# Fitting a nanobody to a DUF4176 protein

A surface that mixes exposed backbone, greasy side chains and charged loops poses an awkward problem: a binder has to cover the nonpolar parts without stranding polar groups away from water. That was the task on this DUF4176 domain-containing protein from Bacillaceae, and the binder was a 126-residue nanobody. All structures and changes in binding described here were predicted, and none was measured.

Target sequence: MKKYLPIGSVVLLKGGEKRIMIYGRQQKELRSDKIWNYIACLYPEGNLSEDYMYLFNQDQIERVYFVGF

Starting nanobody: QVQLQESGGGLVQAGGSLRLSCAASGGTIDDLTVAWFRQAPGKAREFAAGINYDGSSTDYEDSVKGRFTISRDNAKNTMYLQMNSLKPEDTAVYYCAAMFERARRDFSRQELYDYWGKGTQVTVSS

Predicted structure:
């Protein structure tokens, strides 16, 4: 069973320079996930446009700055 | 973090072919959109070709369509640009770039790319 960071968590992706906030998650099934674990927007700017809606998986996270409630 | 290194540039006669490689290290390109940009002498850097994380979507600048083919081999952590029917106008420094995947992909927007290689010179002689 994989753990998911809560919505509202703020992270840095490996090699990224921008903080992003998770605002959506997709439940991971037993098999290898073909669906993105997270969708996020820029922090603190928010969801400025679809160009800044990040899609990524757990293994791309380098650092967690804040764990959501 | 991902570092990108281009190779395969050089001097080629017009009408010839060249294959550029972009090898990634320090991380994988498996979940990244990757692209080639180019900068001709005295001009702004411009989009040439892009490919999404699994290769299901590609885009090309109009002047290279039908002549250039972008591809990726995620198992080798490498992407390629096959350049055929080269013209003197294709002379430029070619840059490999990568970005975290986006819900809406505009391959041509330079400011969205998170990683950049140092570039490789391609010179096409007449």

Numbering runs sequentially along each chain, without an antibody scheme. Substitutions always refer to the binder, and each candidate was compared with its parent, the best design up to that point.

## The centre of CDR3

The first candidate was R102Y+A103P. Put simply, the pair was predicted to make the binder stick much less tightly. In the parent, R102 had hydrogen-bonded to the target's Y54 and the backbone of its D51, while A103 paired backbone to backbone with target M53. The candidate had no reliable docked structure. Proline lacks an amide hydrogen and tyrosine cannot reproduce arginine's spread of donors, so either could have been responsible.

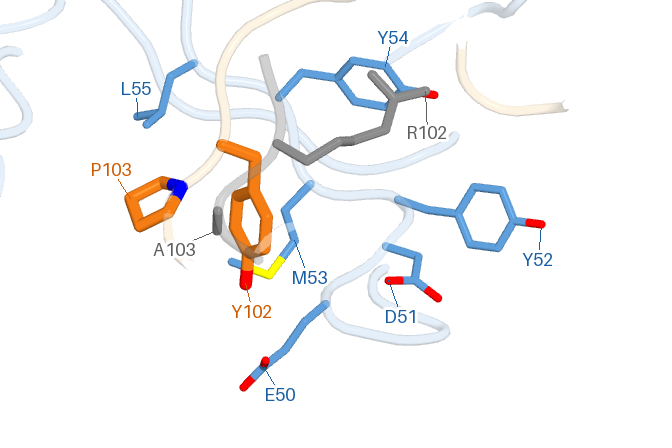
R102Y+A103P beside target residues E50 to L55, with old side chains gray, new ones orange and the target's residues blue. Dashes in these pictures mark polar contacts in a single prediction; the text follows the consensus of the predictions, so the two can differ.

Predicted binding after D31E+F100R+Y115T deteriorated sharply, again without a dependable placement. D31, in CDR1, had rested on the target's W36 and Q60, close to the like charge of its D59. In CDR3, F100 had covered target L13, G16 and Y54, and Y115 had bonded to the backbone of target K14. Putting a charge on the largely nonpolar patch under F100 was a plausible cost, though not a separable one.

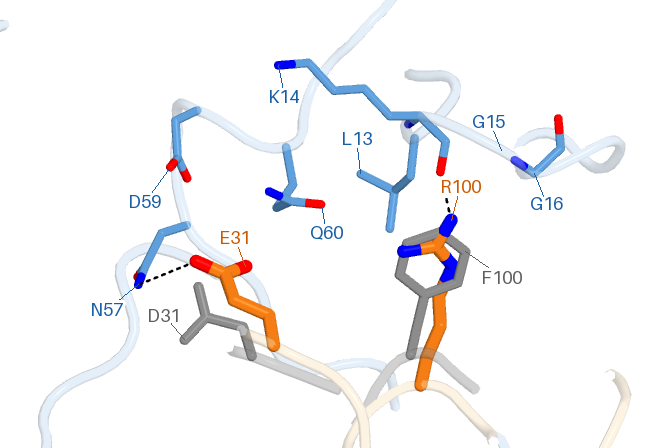
F100R and D31E with target L13 to G16, N57, D59 and Q60.

For the E101Y+R102I+A103S variant, modelled binding fell steeply. This rewrote the stretch lying along target D51 to L55, including E101, which had touched the target's W36 and paired with its L55 backbone. No trustworthy complex emerged. Isoleucine could not supply the side-chain hydrogen bond of R102, which may have been part of the trouble.

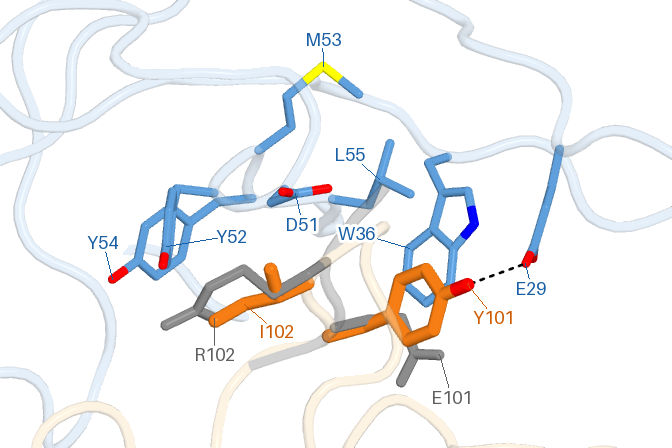
E101Y and R102I with target E29, W36 and D51 to L55.

Binding after F100Y+R102A was expected to be weaker. Y100 kept target L13 and reached Q60 and the K14 backbone, but left G16 and Y54. A102 merely grazed target M53 and L55, giving up the arginine's hold on D51 and Y54. Binder Q1 and D114 made new contacts with target G15, which apparently did not compensate for both edited residues letting go of Y54.

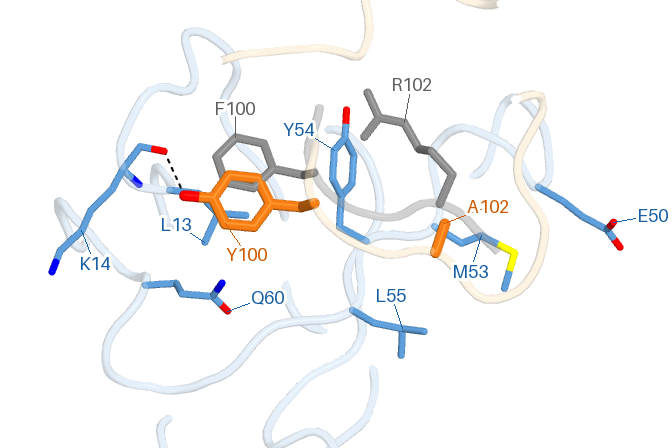
F100Y+R102A with target L13, K14, E50, M53 to L55 and Q60.

## The L13 patch and the acidic loop

The bottom line on Y53L+F100M+R104N was far poorer predicted binding. Y53, in CDR2, had leaned on target W36, and R104 had touched target E50 and formed a salt bridge with D51. Two rings and a charge went together, and with no credible bound structure, the loss could not be assigned among them.

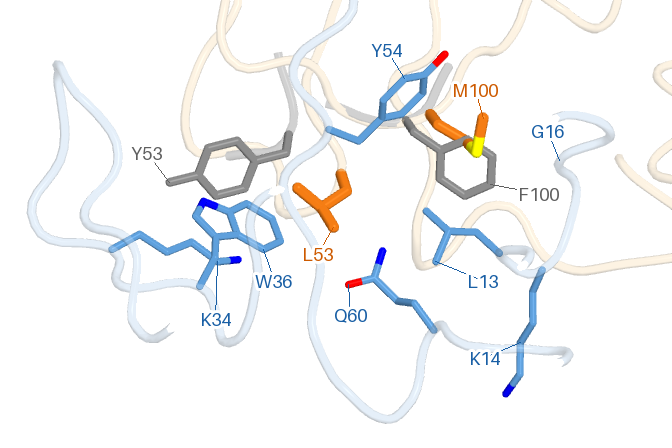
F100M and Y53L with target L13, K14, G16, K34, W36, Y54 and Q60.

F100W+R109I was computed to loosen the binder's grip greatly. It enlarged the ring over target L13 and removed the salt bridge from CDR3's R109 to target D51. The binder could not be placed with confidence, so an ill-fitting indole and a lost ion pair both remained possible causes.

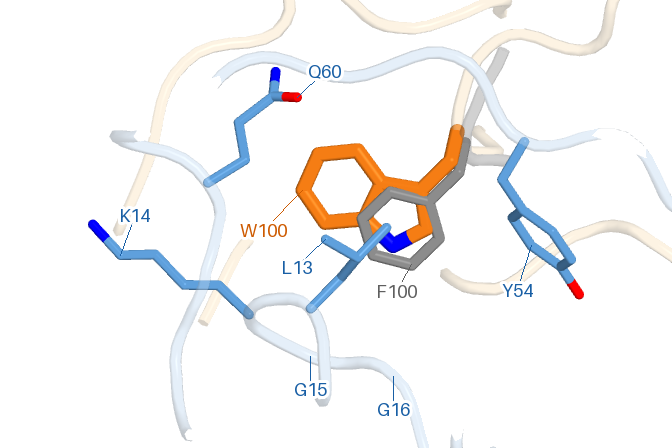
F100W with target L13 to G16, Y54 and Q60.

Predicted binding also deteriorated after F100L+R109N, though less severely. Leucine kept position 100 greasy but lacked a flat aromatic face, and asparagine offered target D51 no positive charge. The placement was again too uncertain to show what either new side chain did.

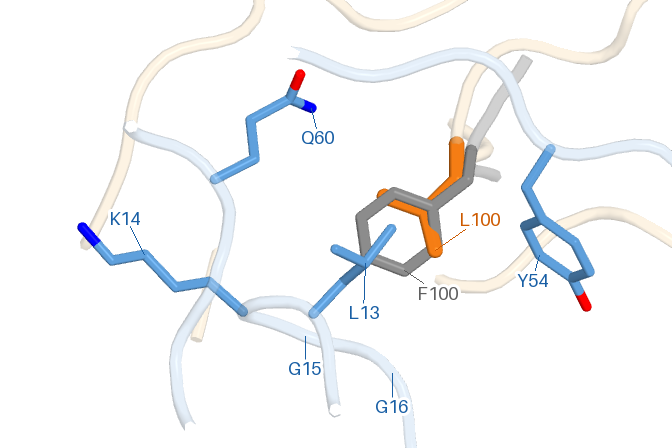
F100L with target L13 to G16, Y54 and Q60.

For E101I+L112K, the prediction was weaker binding, with no settled geometry. A branched side chain replaced the glutamate against target W36 and L55, and a charge replaced the CDR3 leucine lying on target D51 and Y52. A lysine near D51 might look attractive, but it may have been a poor substitute for leucine's nonpolar contact.

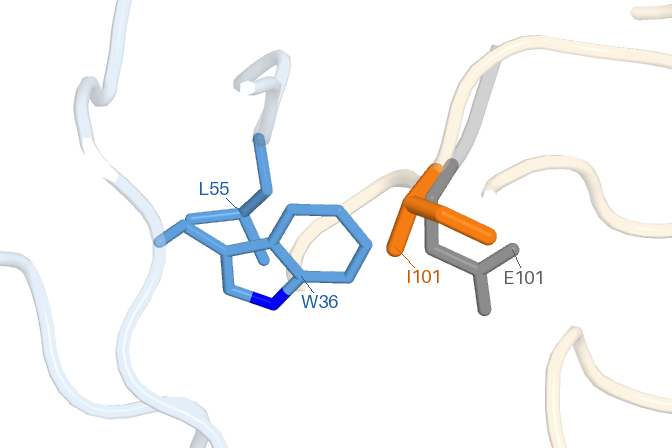
E101I with target W36 and L55.

Binding after R104N+R109K improved in the prediction, and this candidate became the parent. N104 traded the salt bridge to target D51 for a hydrogen bond, stayed against E50 and added a backbone pairing with it. K109 preserved the other salt bridge and also nestled against D51. I inferred that shorter side chains fitted this acidic loop more closely while still answering its charge, though neither could be credited alone.

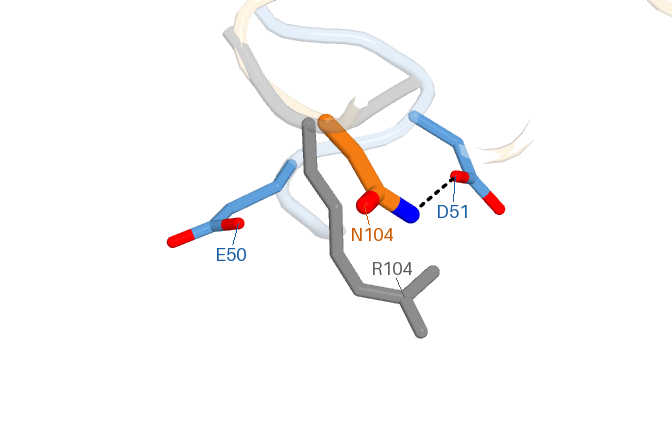
R104N with target E50 and D51.

## The W36 flank and its CDR3 neighbours

The verdict on D31N+A103L was essentially unchanged predicted binding, so the parent stayed. In this parent, D31 formed a salt bridge with target K34. N31 replaced that with a hydrogen bond, kept W36 and removed the like charge near D59, perhaps an even trade. L103 retained the backbone pairing with target M53 and reached E50, suggesting room for a larger side chain.

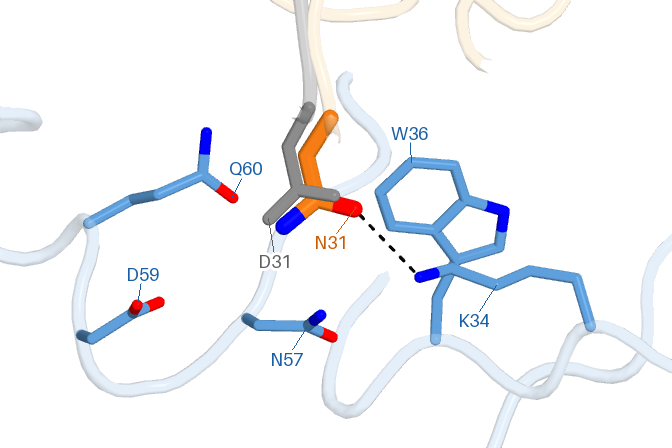
D31N with target K34, W36, N57, D59 and Q60.

F100Y+L112Y was predicted to make the binder hold on much less tightly. Y100 again left target Y54 for Q60 and the K14 backbone, while staying on L13. Y112 kept the leucine's contacts and added a hydrogen bond to target D51. N104 moved against D51, but R102 and K109 no longer packed there. The added hydroxyls found partners, then, seemingly at the expense of existing packing.

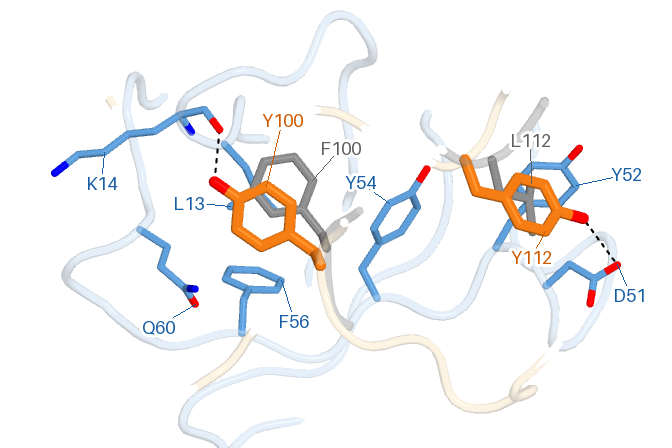
F100Y+L112Y with target L13, K14, D51, Y52, Y54, F56 and Q60.

Modelled binding after Y53F+A103Y remained comparable, and neither substitution was kept. F53 lost the tyrosine's hydrogen bond to target E29 but still lay against E29, K34 and W36, hinting that the ring mattered more than the hydroxyl. Y103 kept the pairing with target M53 and added contact with E50. Meanwhile, N104 lost its backbone bond to E50 and binder R105 came near the like charge of target R31, possibly cancelling any gain.

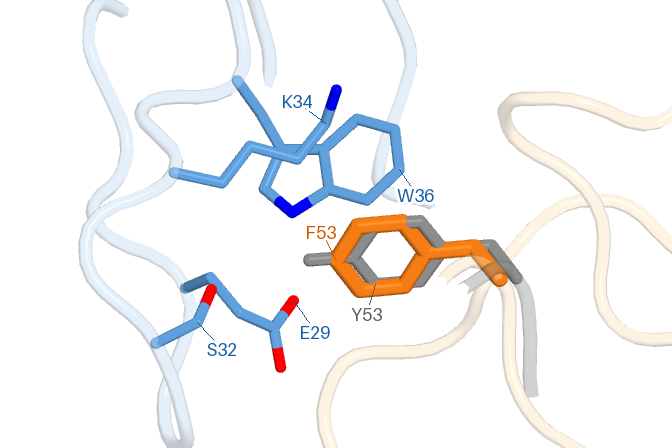
Y53F with target E29, S32, K34 and W36.

For the D31H+K109R+Y115S variant, computed binding declined. H31 touched target W36 and Q60 but lost the salt bridge to K34. R109 kept its ion pair with target D51 without the lysine's close packing, and S115 gave up target K14 and G15, although F100 picked up G15. Each substitution surrendered something, so none could be singled out.

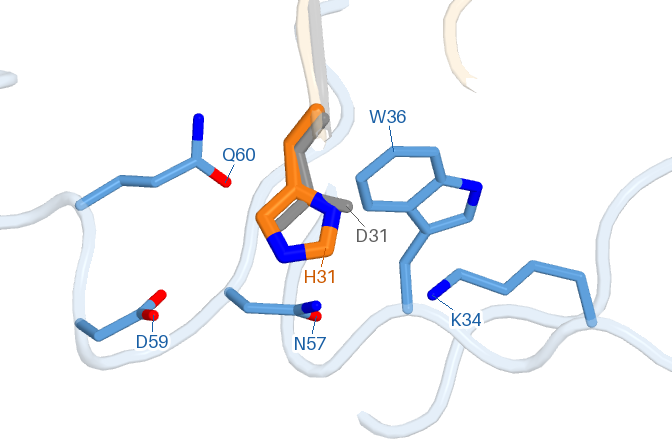
D31H with target K34, W36, N57, D59 and Q60.

Binding after L32F+F100W was expected to be greatly reduced. In CDR1, F32 only brushed target Q60, as the leucine had. W100 kept target L13 and Y54 and spread onto K14, G15 and G16. That broader contact did not explain the loss; strain from either bulkier residue was one possibility.

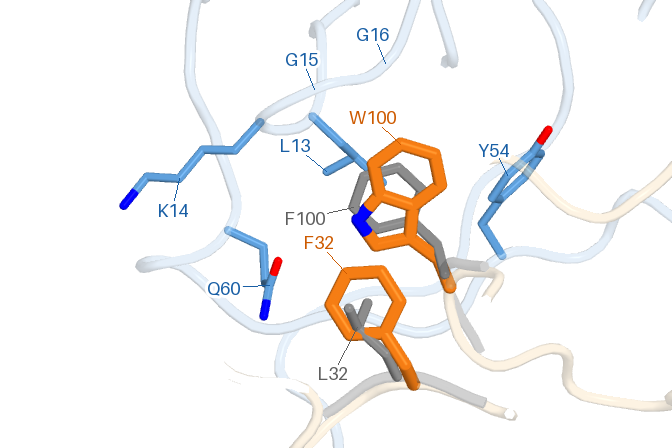
F100W and L32F with target L13 to G16, Y54 and Q60.

## CDR3 from the E29 loop to the G15 edge

The bottom line on E101Q+A103E+D114E was improved predicted binding, and all three passed into the new parent. Q101 kept target W36 and the L55 backbone pairing while removing a negative charge near E29. E103 preserved the M53 pairing, packed against target L30, E50 and L55, and added hydrogen bonds involving L30, R31 and E50. N104 also settled against target D51. E114 only skimmed target G15, G16 and Y54, where the aspartate had made no steady contact. Relieved repulsion and the longer reach at 103 seemed the likeliest contributors, though neither was tested alone.

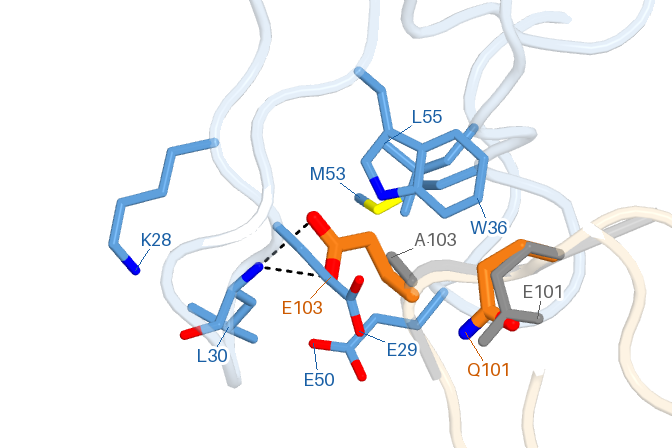
A103E and E101Q with target K28 to L30, W36, E50, M53 and L55.

Y53L+E114H was predicted to weaken the binder's hold drastically, leaving no convincing complex. By now Y53 was hydrogen-bonding to target E29 and S32 and lying against K34 and W36, whereas E114 was peripheral. Since a phenylalanine at 53 had been tolerated, I suspected the loss of the ring, although the histidine could not be excluded.

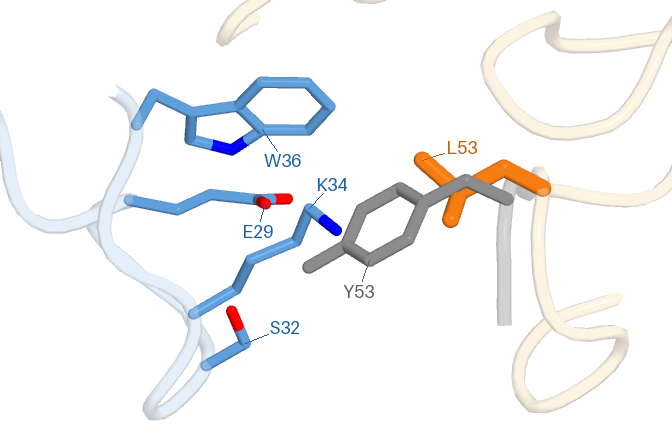
Y53L with target E29, S32, K34 and W36.

Computed binding after Q101S+R102Y+E103P deteriorated severely, with no reliable placement. Serine offered less surface to target W36 and L55, and tyrosine replaced the arginine on D51 and Y54. Proline removed both the glutamate reaching toward target L30 and an amide hydrogen in the segment paired with M53. The result echoed the earlier tyrosine and proline combination, without separating the two.

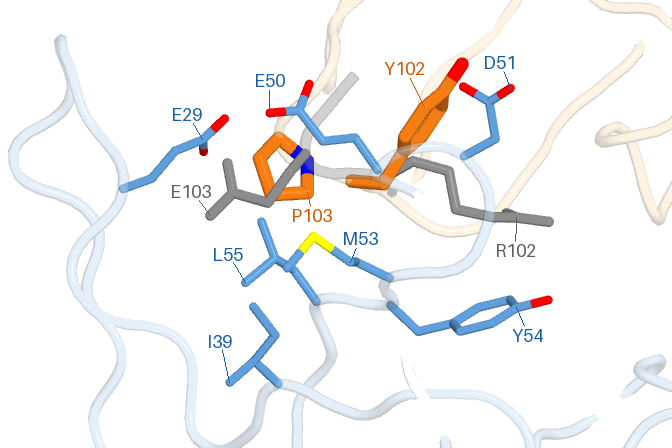
E103P and R102Y with target E29, I39, E50, D51 and M53 to L55.

For M99R+Y115L, predicted binding improved, and both were kept. Neither methionine nor arginine at CDR3 position 99 touched the target steadily. L115 lost the tyrosine's hydrogen bond to the target K14 backbone and only grazed G15. Elsewhere, Q101 gained a hydrogen bond to target E29, while E103 lost its backbone bond to E50. These contacts did not readily explain the gain, which may have come indirectly through the loop's shape or charge.

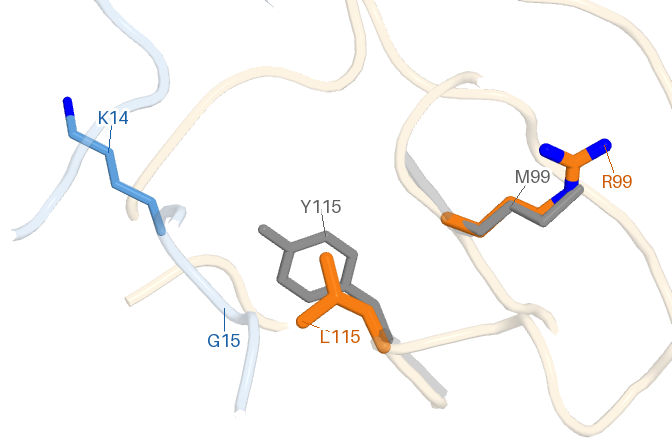
Y115L and M99R with target K14 and G15.

## What this target wants

That candidate was the best overall, carrying M99R+E101Q+A103E+R104N+R109K+D114E+Y115L. It had a confidently modelled interface and was predicted to bind far better than the starting design.

Final nanobody: QVQLQESGGGLVQAGGSLRLSCAASGGTIDDLTVAWFRQAPGKAREFAAGINYDGSSTDYEDSVKGRFTISRDNAKNTMYLQMNSLKPEDTAVYYCAARFQRENRDFSKQELYELWGKGTQVTVSS

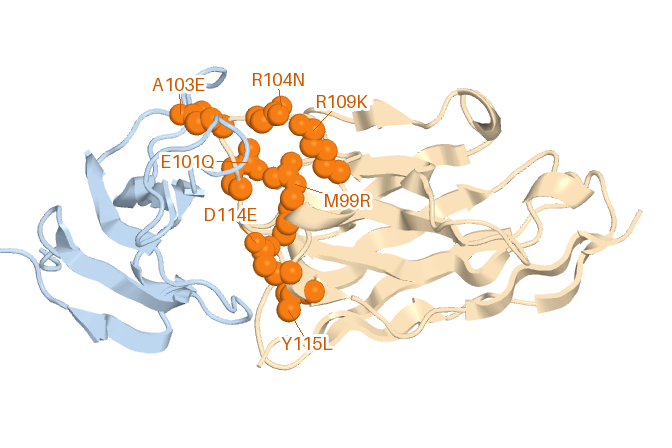
The whole final complex, with the target pale blue, the binder pale orange and side chains that differ from the start shown as orange spheres.

The predictions favored an interface carried by CDR3 positions 100 to 104, with the backbone at 101 and 103 paired to the target's L55 and M53. They favored phenylalanine at 100 over target L13 and Y54, and arginine at 102 against D51 and Y54. Every candidate that replaced either fared worse, although always with other substitutions present. Neutral glutamine suited 101, beside the target's acidic E29. Position 103 accepted varied sizes, and the best design had a glutamate there reaching the target's L30 backbone.

Around target E50 and D51, the preferred combination was asparagine at 104, lysine at 109 and leucine at 112. On the W36 flank, the models favored an aromatic ring at 53 and aspartate or asparagine at 31, facing target K34, while binder R105 formed a salt bridge with E29 in the final complex. The residues kept at 99, 114 and 115 made little direct contact, so their roles remained uncertain.

The predictions argued against proline at 103, leucine at 53, replacing F100 or R102, and leaving 109 uncharged, with the caveat that each was seen only in combination. They favored preserving the backbone pairing and close packing over simply adding bulk or hydroxyl groups.